Reading a minibinder interface, change by change

The target is an SCP2 domain-containing protein from Oceanospirillales, possibly just one domain of the full protein.

Target sequence: MKFRLLLIGLGFLMKRASSNNPAFIKKLEGKDMSFEISSDDGVCRAFRVKDNKVSSSGGQAKDPEFCLRFNTAEEGFKALTAKNAQLAFMKGIQDKTIRVEGNPMSLMWFQGIAGMVVPKKKKKKKKEAA

Starting binder, 79 residues: MTLEEAREEAEKLFEKAMEKAKEKSEESYREFMRMFDKMKRDFREKFKGEDEEARERVLDQINYQQLLFKIYFERVKKQ

A model of the two together, with the target as the first chain:
């Protein structure tokens, strides 16, 4: 439940940031791609990036640049809301509880822009961004 | 050099490493791995006077990029 809502909210927040956050918009420049985030227990959401805008919808992405897959929705929620998301992803990838298909460079880009909008666990909701 | 510029340098190294991985050269792979290690050492020293959490986040980024490069190289080598 929480993971599905987090991904819907992420899509909304990124869509809004693409309209009113110059630093976020700069990260979208030149991107024309789709990506998919899912968990093996049934959560799946597609994201589309084009013309300096982000949109999302339920279900699978067409021709995704990368797919980010979690063993469970709970693990996906914990990883995306972790205080240090890169460390959490690194551990999950090493433990094979997080799996990446496709282009790792695009995954790194996604994590950067997600960090600009995703609430942080148990502290202030300020995002850590480069 | 600022922490932001350091992040950009790390990203440039990662991009080069990922592009070169397609050549499937074990020697090139080892060279990039050494470059990642050196960058981490250099930035740890260069940013000793900075906020420790901010410095560690840059190093975590490099560690993560290095891991993704390793995984990607292993995949392309098998193709």
């Amino acid at each position: 439940m929480k993971f599905r809502l987090l991904l819907i909210g992420l899509g909304f927040l990124m869509k809004r940031a693409s309209s009113n956050n110059p630093a976020f918009i700069k990260k979208l420049e030149g991107k024309d791609m789709s990506f998919e985030i899912s968990s093996d227990d049934g959560v799946c959401r597609a994201f589309r990036v084009k013309d300096n805008k982000v949109s999302s919808s339920g279900g699978q992405a067409k021709d995704p640049e990368f797919c980010l897959r979690f063993n469970t929705a709970e693990e996906g929620f914990k990883a995306l809301t972790a205080k240090n998301a890169q460390l959490a992803f690194m551990k999950g990838i090493q433990d094979k509880t997080i799996r990446v298909e496709g282009n790792p460079m695009s995954l790194m880009w996604f994590q950067g822009i997600a960090g600009m909008v995703v609430p942080k666990k148990k502290k202030k909701k300020k995002k850590e961004a480069a | 050099m600022t922490l932001e510029e350091a992040r950009e340098e790390a990203e440039k190294l990662f991009e080069k490493a990922m592009e070169k991985a397609k050549e499937k050269s074990e020697e090139s792979y080892r060279e990039f791995m050494r470059m990642f290690d050196k960058m981490k050492r250099d930035f740890r020293e260069k940013f000793k006077g900075e906020d420790e959490e901010a410095r560690e986040r840059v190093l975590d980024q490099i560690n993560y990029q290095q891991l993704l490069f390793k995984i990607y190289f292993e995949r392309v080598k098998k193709q």

The site is largely helical. Target Phe89, Met90, Ile93, Pro104, Met105 and Met108 form a nonpolar surface, bordered by Gln86, Gln94, Gln111 and the backbone around Val100. The binder faces it with helix 1 (including Phe14, Glu15 and Met18) and helix 3 (including residues 57 to 75).

Nothing here is measured: all structures are models, and every effect on binding is a computational judgment of the modelled interface. Each variant is compared with the parent, the best design so far. Changed residues always belong to the binder, and their contact partners to the target.

Problem 1. Arg57 hydrogen-bonds to the Lys83 backbone and touches Asn84, Gln65 rests on Met108, and Lys78 has no steady partner. What do R57E, Q65M and K78S do?

Solution. Predicted affinity is about unchanged, so the parent stays. Glu57 loses both partners, Met65 still meets Met108, and Ser78 remains free. Arg57's hydrogen bond appears dispensable.

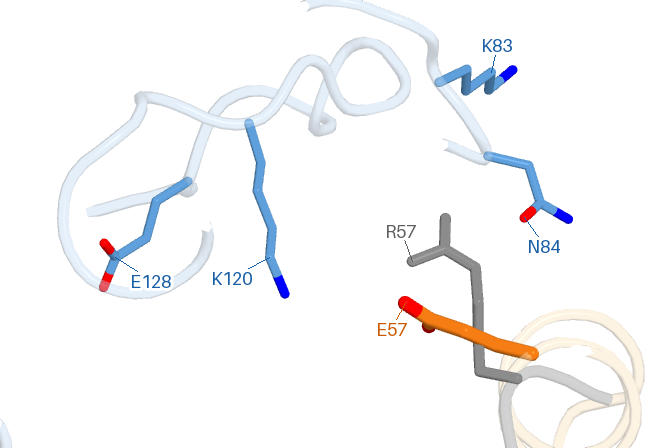
R57E near target Lys83 and Asn84, with the old side chain gray, the new one orange and target residues blue. The close-ups each come from a single predicted structure, whose polar contacts are dashed; the text goes by what most predictions agree on, which may be fewer bonds.

Problem 2. Tyr64 lies against Gln86, Phe89, Met90, Ile93 and Met108 and hydrogen-bonds to Gln111. Asn63 touches Met90, and Arg75 bonds to the Val100 backbone. How do N63Y, Y64L and R75Q fare?

Solution. The variant underperforms in silico. Tyr63 keeps Met90 and binder Leu68 gains Leu107, but Gln75 lets go and Leu64 misses Ile93 and Gln111. Leucine, shorter and lacking a hydroxyl, may underfill the tyrosine's space.

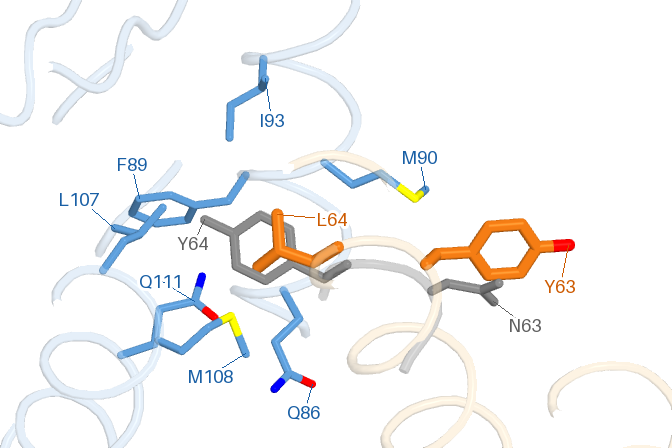
Y64L and N63Y among target Phe89, Met90, Ile93 and Gln111.

Problem 3. Arg7 has no steady partner, Tyr64 spans the nonpolar surface, and Gln65 meets Met108. What follows from R7P, Y64E and Q65D?

Solution. Predicted affinity decreases sharply, and the model cannot place the binder reliably. Burying carboxylates against methionines is probably costly, and proline may also disturb helix 1.

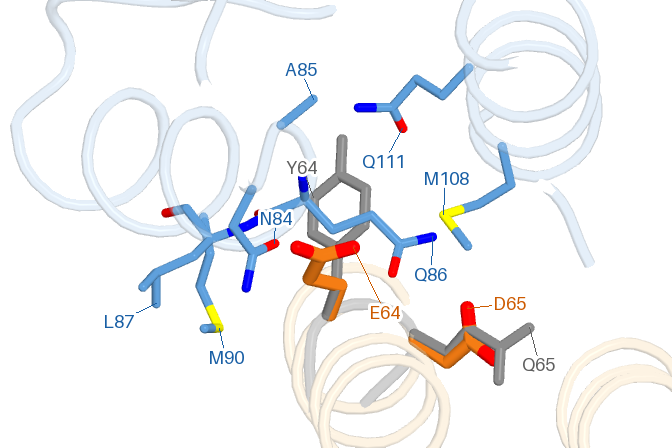
Y64E and Q65D laid onto the parent's pose, near target Gln86, Met90 and Met108.

Problem 4. Phe14 covers Met105 and Met108, while Arg75 bonds to the Val100 backbone. How does a variant with F14E and R75A compare?

Solution. It scores below the parent, and its placement is uncertain. Glutamate likely suits the methionines less than an aromatic ring does, though alanine's inability to make Arg75's bond could contribute.

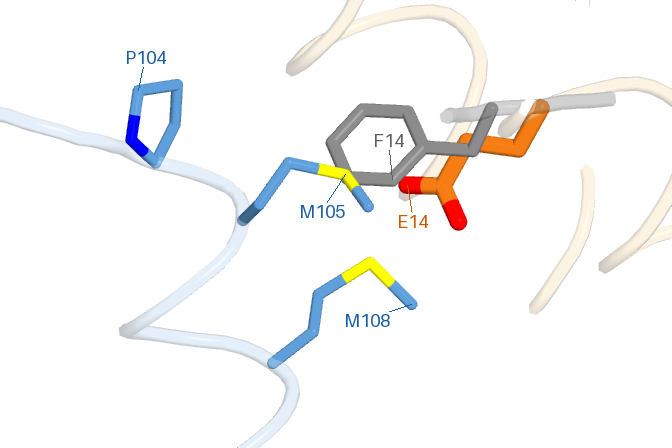
F14E beside target Pro104, Met105 and Met108.

Problem 5. Asp60 hydrogen-bonds to Asn84, and Arg75 to the Val100 backbone. What happens with D60S and R75E?

Solution. Predicted affinity holds roughly level, and the parent is kept. Ser60 only grazes Gln86 and Met90, and Glu75 hardly reaches Val100. Both bonds seem expendable, perhaps because water can replace them at the rim.

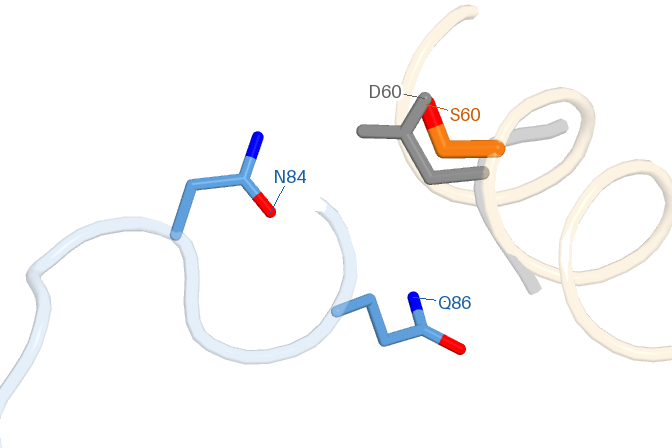
D60S near target Asn84 and Gln86.

Problem 6. Glu15 touches Met105, and Leu67 nestles against Met90, Ile93 and Gln94. What is the effect of E15R and L67P?

Solution. This is a much poorer predicted binder, with no dependable docking position. Proline is the likelier cause, since it removes leucine's bulk and interrupts backbone hydrogen bonding within helix 3.

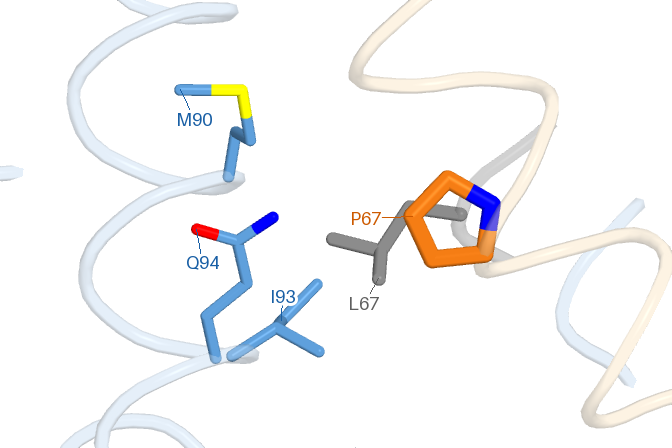
L67P facing target Met90, Ile93 and Gln94.

Problem 7. Glu8 makes no lasting contact, and Asn63 touches Met90. What do E8D and N63S do?

Solution. Predicted affinity increases, and this variant becomes the parent. Asp8 stays free and Ser63 still touches Met90, so the contacts leave the gain unexplained.

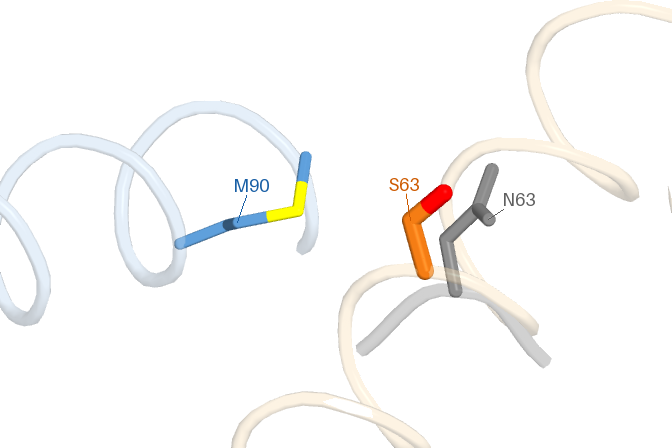
N63S beside target Met90.

Problem 8. Asp60 now touches Leu87 while bonding to Asn84, and Leu68 sits on Pro104 and Met108. How do D60G and L68E fare?

Solution. The variant scores far below the parent and has no trustworthy pose. Since serine was tolerated at 60, suspicion falls on the charge at 68, facing nonpolar partners, although glycine can also loosen a helix.

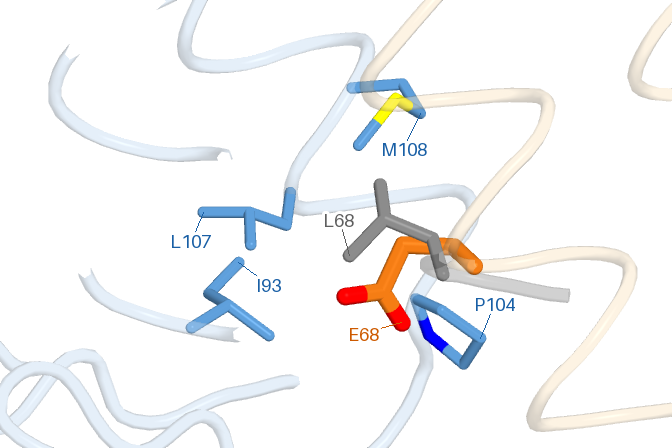
L68E near target Pro104, Leu107 and Met108.

Problem 9. Phe14 covers Met105 and Met108, Glu53 forms a salt bridge with Lys83, and Leu68 meets Pro104 and Met108. What about F14Y, E53K and L68F?

Solution. Predicted affinity decreases steeply, leaving the binder's position unresolved. The larger side chains may crowd the interface, and Lys53 may repel Lys83; these effects cannot be separated.

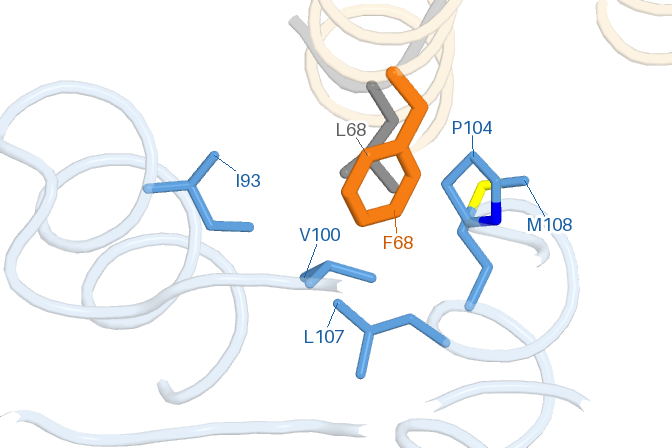
L68F near target Ile93, Pro104, Leu107 and Met108.

Problem 10. Ser63 touches Met90, and Tyr72 leans on Pro104. What comes of S63M and Y72L?

Solution. The variant is a poorer predicted binder, although both new residues keep those partners. The contacts give no clear reason, but a flat ring may fit against proline better than leucine does.

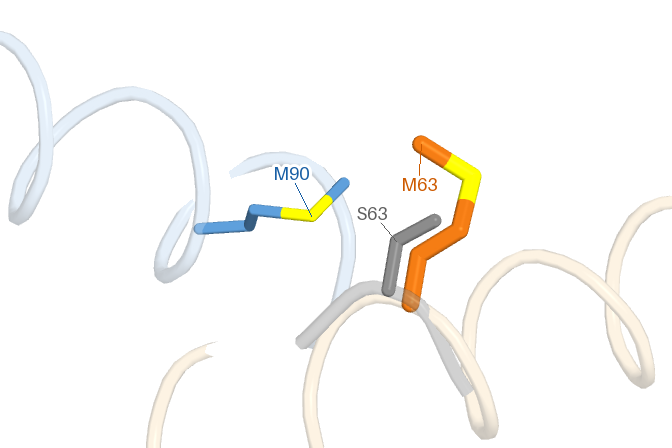
S63M beside target Met90.

Problem 11. Arg57 bonds to the Lys83 backbone, while Tyr64 covers Gln86, Phe89, Met90 and Met108 and bonds to Gln111. How do R57E and Y64S compare?

Solution. The variant badly underperforms in silico, and no reliable complex emerges. R57E was tolerated in variant 1, which points to Ser64, probably too small to cover this surface.

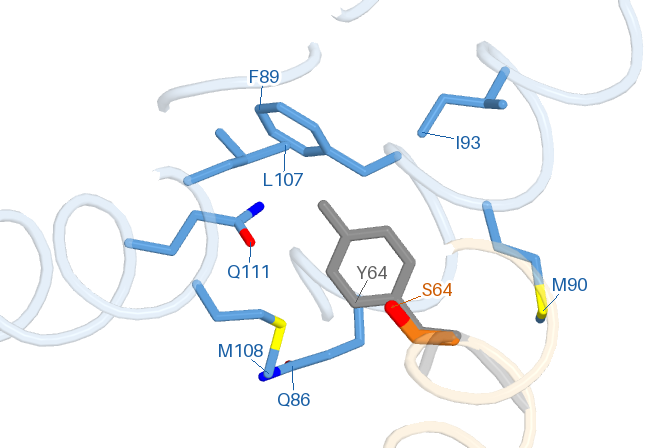
Y64S laid onto the parent's pose, near target Phe89, Met90, Met108 and Gln111.

Problem 12. Arg57 bonds to the Lys83 backbone, Asp60 bonds to Asn84 and touches Leu87, and Gln61 meets Gln86. What do R57N, D60N and Q61R do?

Solution. The variant outperforms the parent in silico and replaces it. Asn57 is free, Asn60 makes a backbone hydrogen bond with Gln86, and Arg61 lies on Met108. Binder Ile71 gains Ile93, while Ser63 eases off Met90. The new nonpolar packing may help, but no single change can be credited.

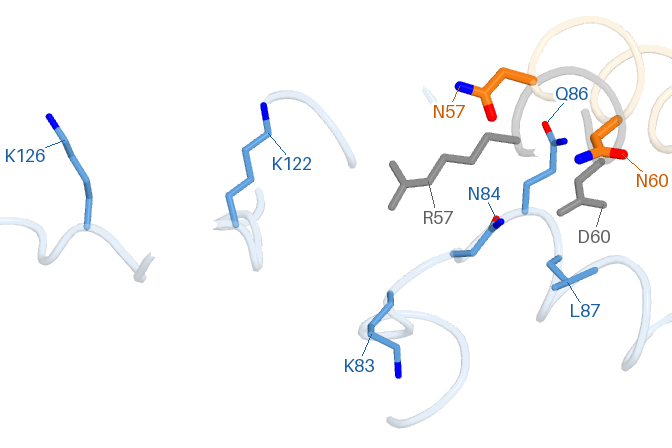
D60N and R57N near target Lys83, Asn84, Gln86 and Leu87.

Problem 13. Glu15 touches Met105, and Tyr64 reaches from Phe89 to Gln111. Arg75 touches Glu101 and bonds to the Val100 and Gly102 backbone. What follows from E15M, Y64L and R75K?

Solution. Predicted affinity decreases greatly. Met15 keeps Met105, Lys75 only skims Val100 and Gly102, and Leu64 retains just Met90 and Met108. The backbone bond with Gln86 shifts from binder Asn60 to Arg61. As in variant 2, leucine seems unable to replace the ring.

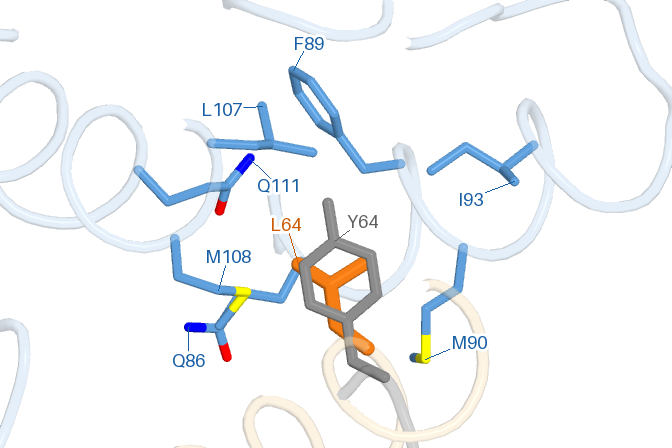
Y64L among target Gln86, Phe89, Met90, Met108 and Gln111.

Problem 14. Ser63 grazes Met90, Tyr64 covers Phe89, Met90 and Met108, and Leu68 sits on Pro104 and Met108. How do S63N, Y64N and L68H fare?

Solution. The result is a far poorer predicted binder, with no settled pose. Asn63 merely restores the starting residue, so polar groups at 64 and 68, facing nonpolar partners, are the likelier cause.

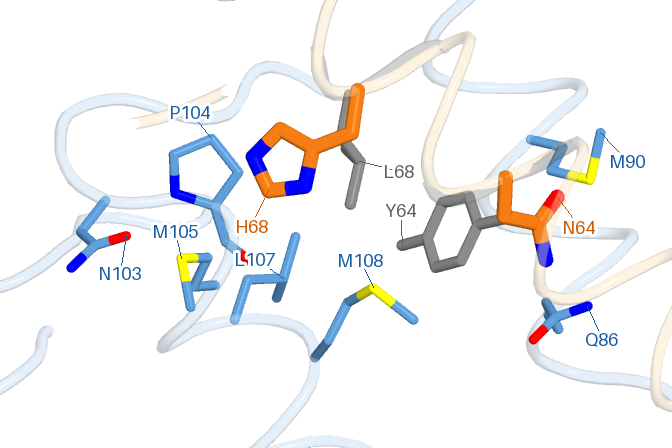
Y64N and L68H laid onto the parent's pose, near target Met90, Pro104 and Met108.

Problem 15. Leu67 meets Met90, Ile93 and Gln94, and Ile71 also meets Ile93. What happens with L67H and I71L?

Solution. The variant scores far below the parent. His67 loses Ile93, Leu71 scarcely reaches it, and binder Asn60 loses its Gln86 bond. Uncovering the nonpolar Ile93 plausibly explains much of the drop.

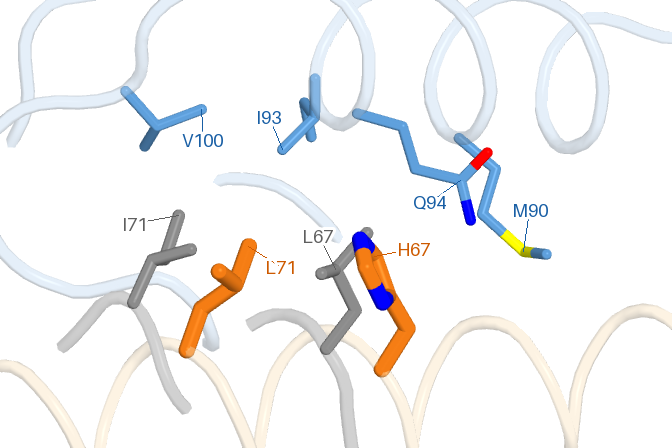
L67H and I71L near target Met90, Ile93 and Gln94.

Problem 16. Glu11 brushes Met105, and Tyr64 lies on the nonpolar surface while bonding to Gln111. What do E11R and Y64F do?

Solution. Predicted affinity decreases. Arg11 has no steady partner. Phe64 keeps the tyrosine's packing and adds Ile93 and Leu107, but cannot bond to Gln111, and binder Asn60's Gln86 bond also goes. The hydroxyl probably matters, though Arg11 may share responsibility.

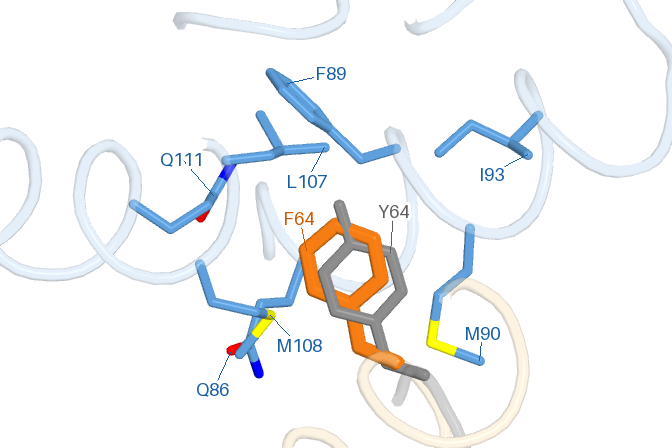
Y64F among target Phe89, Ile93, Leu107 and Gln111.

Problem 17. Asn60 makes a backbone bond with Gln86, Gln65 rests on Met108, and Tyr72 leans on Pro104. How do N60S, Q65E and Y72H compare?

Solution. The variant underperforms in silico. Glu65 and His72 keep their partners, but Ser60 makes only glancing contacts and binder Arg61 leaves Met108. Those losses, or a carboxylate beside Met108, could be responsible.

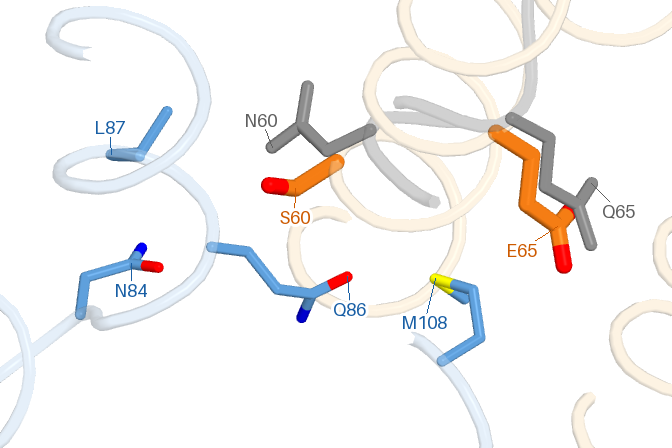
N60S and Q65E near target Gln86 and Met108.

Problem 18. Arg61 lies on Met108, Ser63 grazes Met90, and Leu67 meets Met90, Ile93 and Gln94. What comes of R61N, S63Y and L67Y?

Solution. Predicted affinity decreases markedly. Asn61 hydrogen-bonds to Gln86, Tyr63 hardly meets Met90, and Tyr67 keeps only Met90. Binder Asn60, Leu68 and Ile71 lose Gln86, Pro104 and Ile93 respectively, suggesting that the bulky rings lever helix 3 away.

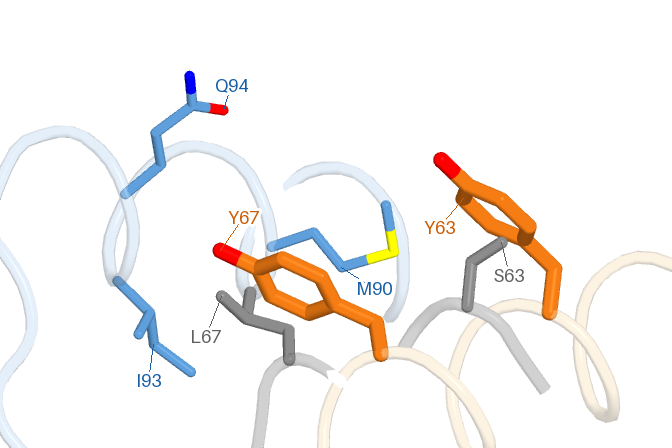
L67Y and S63Y near target Met90, Ile93 and Gln94.

Problem 19. Met18 touches Pro104 and Met105, and Tyr72 leans on Pro104. What is the effect of M18V and Y72H?

Solution. This is a better predicted binder and becomes the parent. Val18 keeps both partners, while His72 keeps Pro104 and adds a hydrogen bond to the Gly102 backbone. Binder Phe14 gains Pro104, and Leu68 gains Leu107. Smaller side chains may allow a closer fit, but Y72H also appeared in variant 17, so its value may depend on its companions.

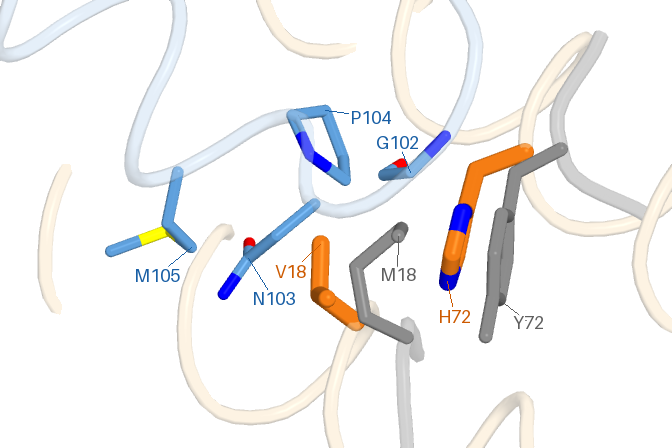
M18V and Y72H around target Gly102, Pro104 and Met105.

Variant 19 is the best design overall, carrying E8D, M18V, R57N, D60N, Q61R, N63S and Y72H. It scores far above the starting design, and its modelled interface is confident.

Final binder: MTLEEARDEAEKLFEKAVEKAKEKSEESYREFMRMFDKMKRDFREKFKGEDEEARENVLNRISYQQLLFKIHFERVKKQ

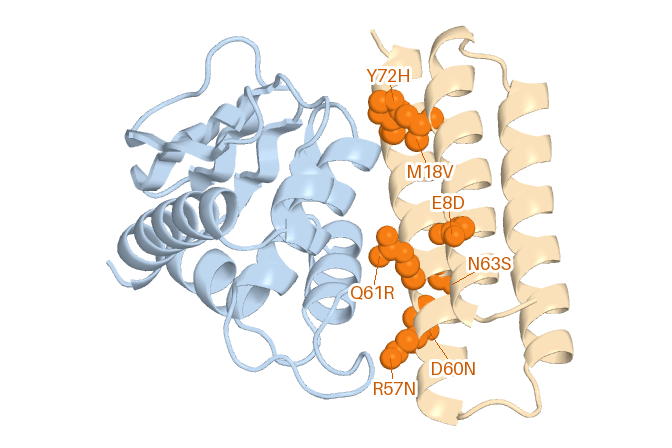
The final complex, with the target pale blue, the binder pale orange and side chains that differ from the start as orange spheres.

The predictions favor close nonpolar packing from helix 3, with a few well-placed hydrogen bonds. Binder position 64 wants tyrosine, whose ring covers target Phe89, Met90, Ile93 and Met108 while it bonds to Gln111. Aliphatic Leu67 and Ile71 suit target Ile93, and Leu68 suits Pro104, Leu107 and Met108. From helix 1, Phe14 and a compact Val18 cover target Pro104 and Met105.

Around this core, the favored binder combination has Asn60 at target Gln86, Arg61 along Met108, a small Ser63, and His72 bonding to the Gly102 backbone. Binder positions 57 and 75 appear more forgiving. The predictions disfavor charge at 14, 64 or 68, a smaller side chain at 64, rings at 67 or 68, and proline within the helices. Because the changes came in groups, each preference remains an inference.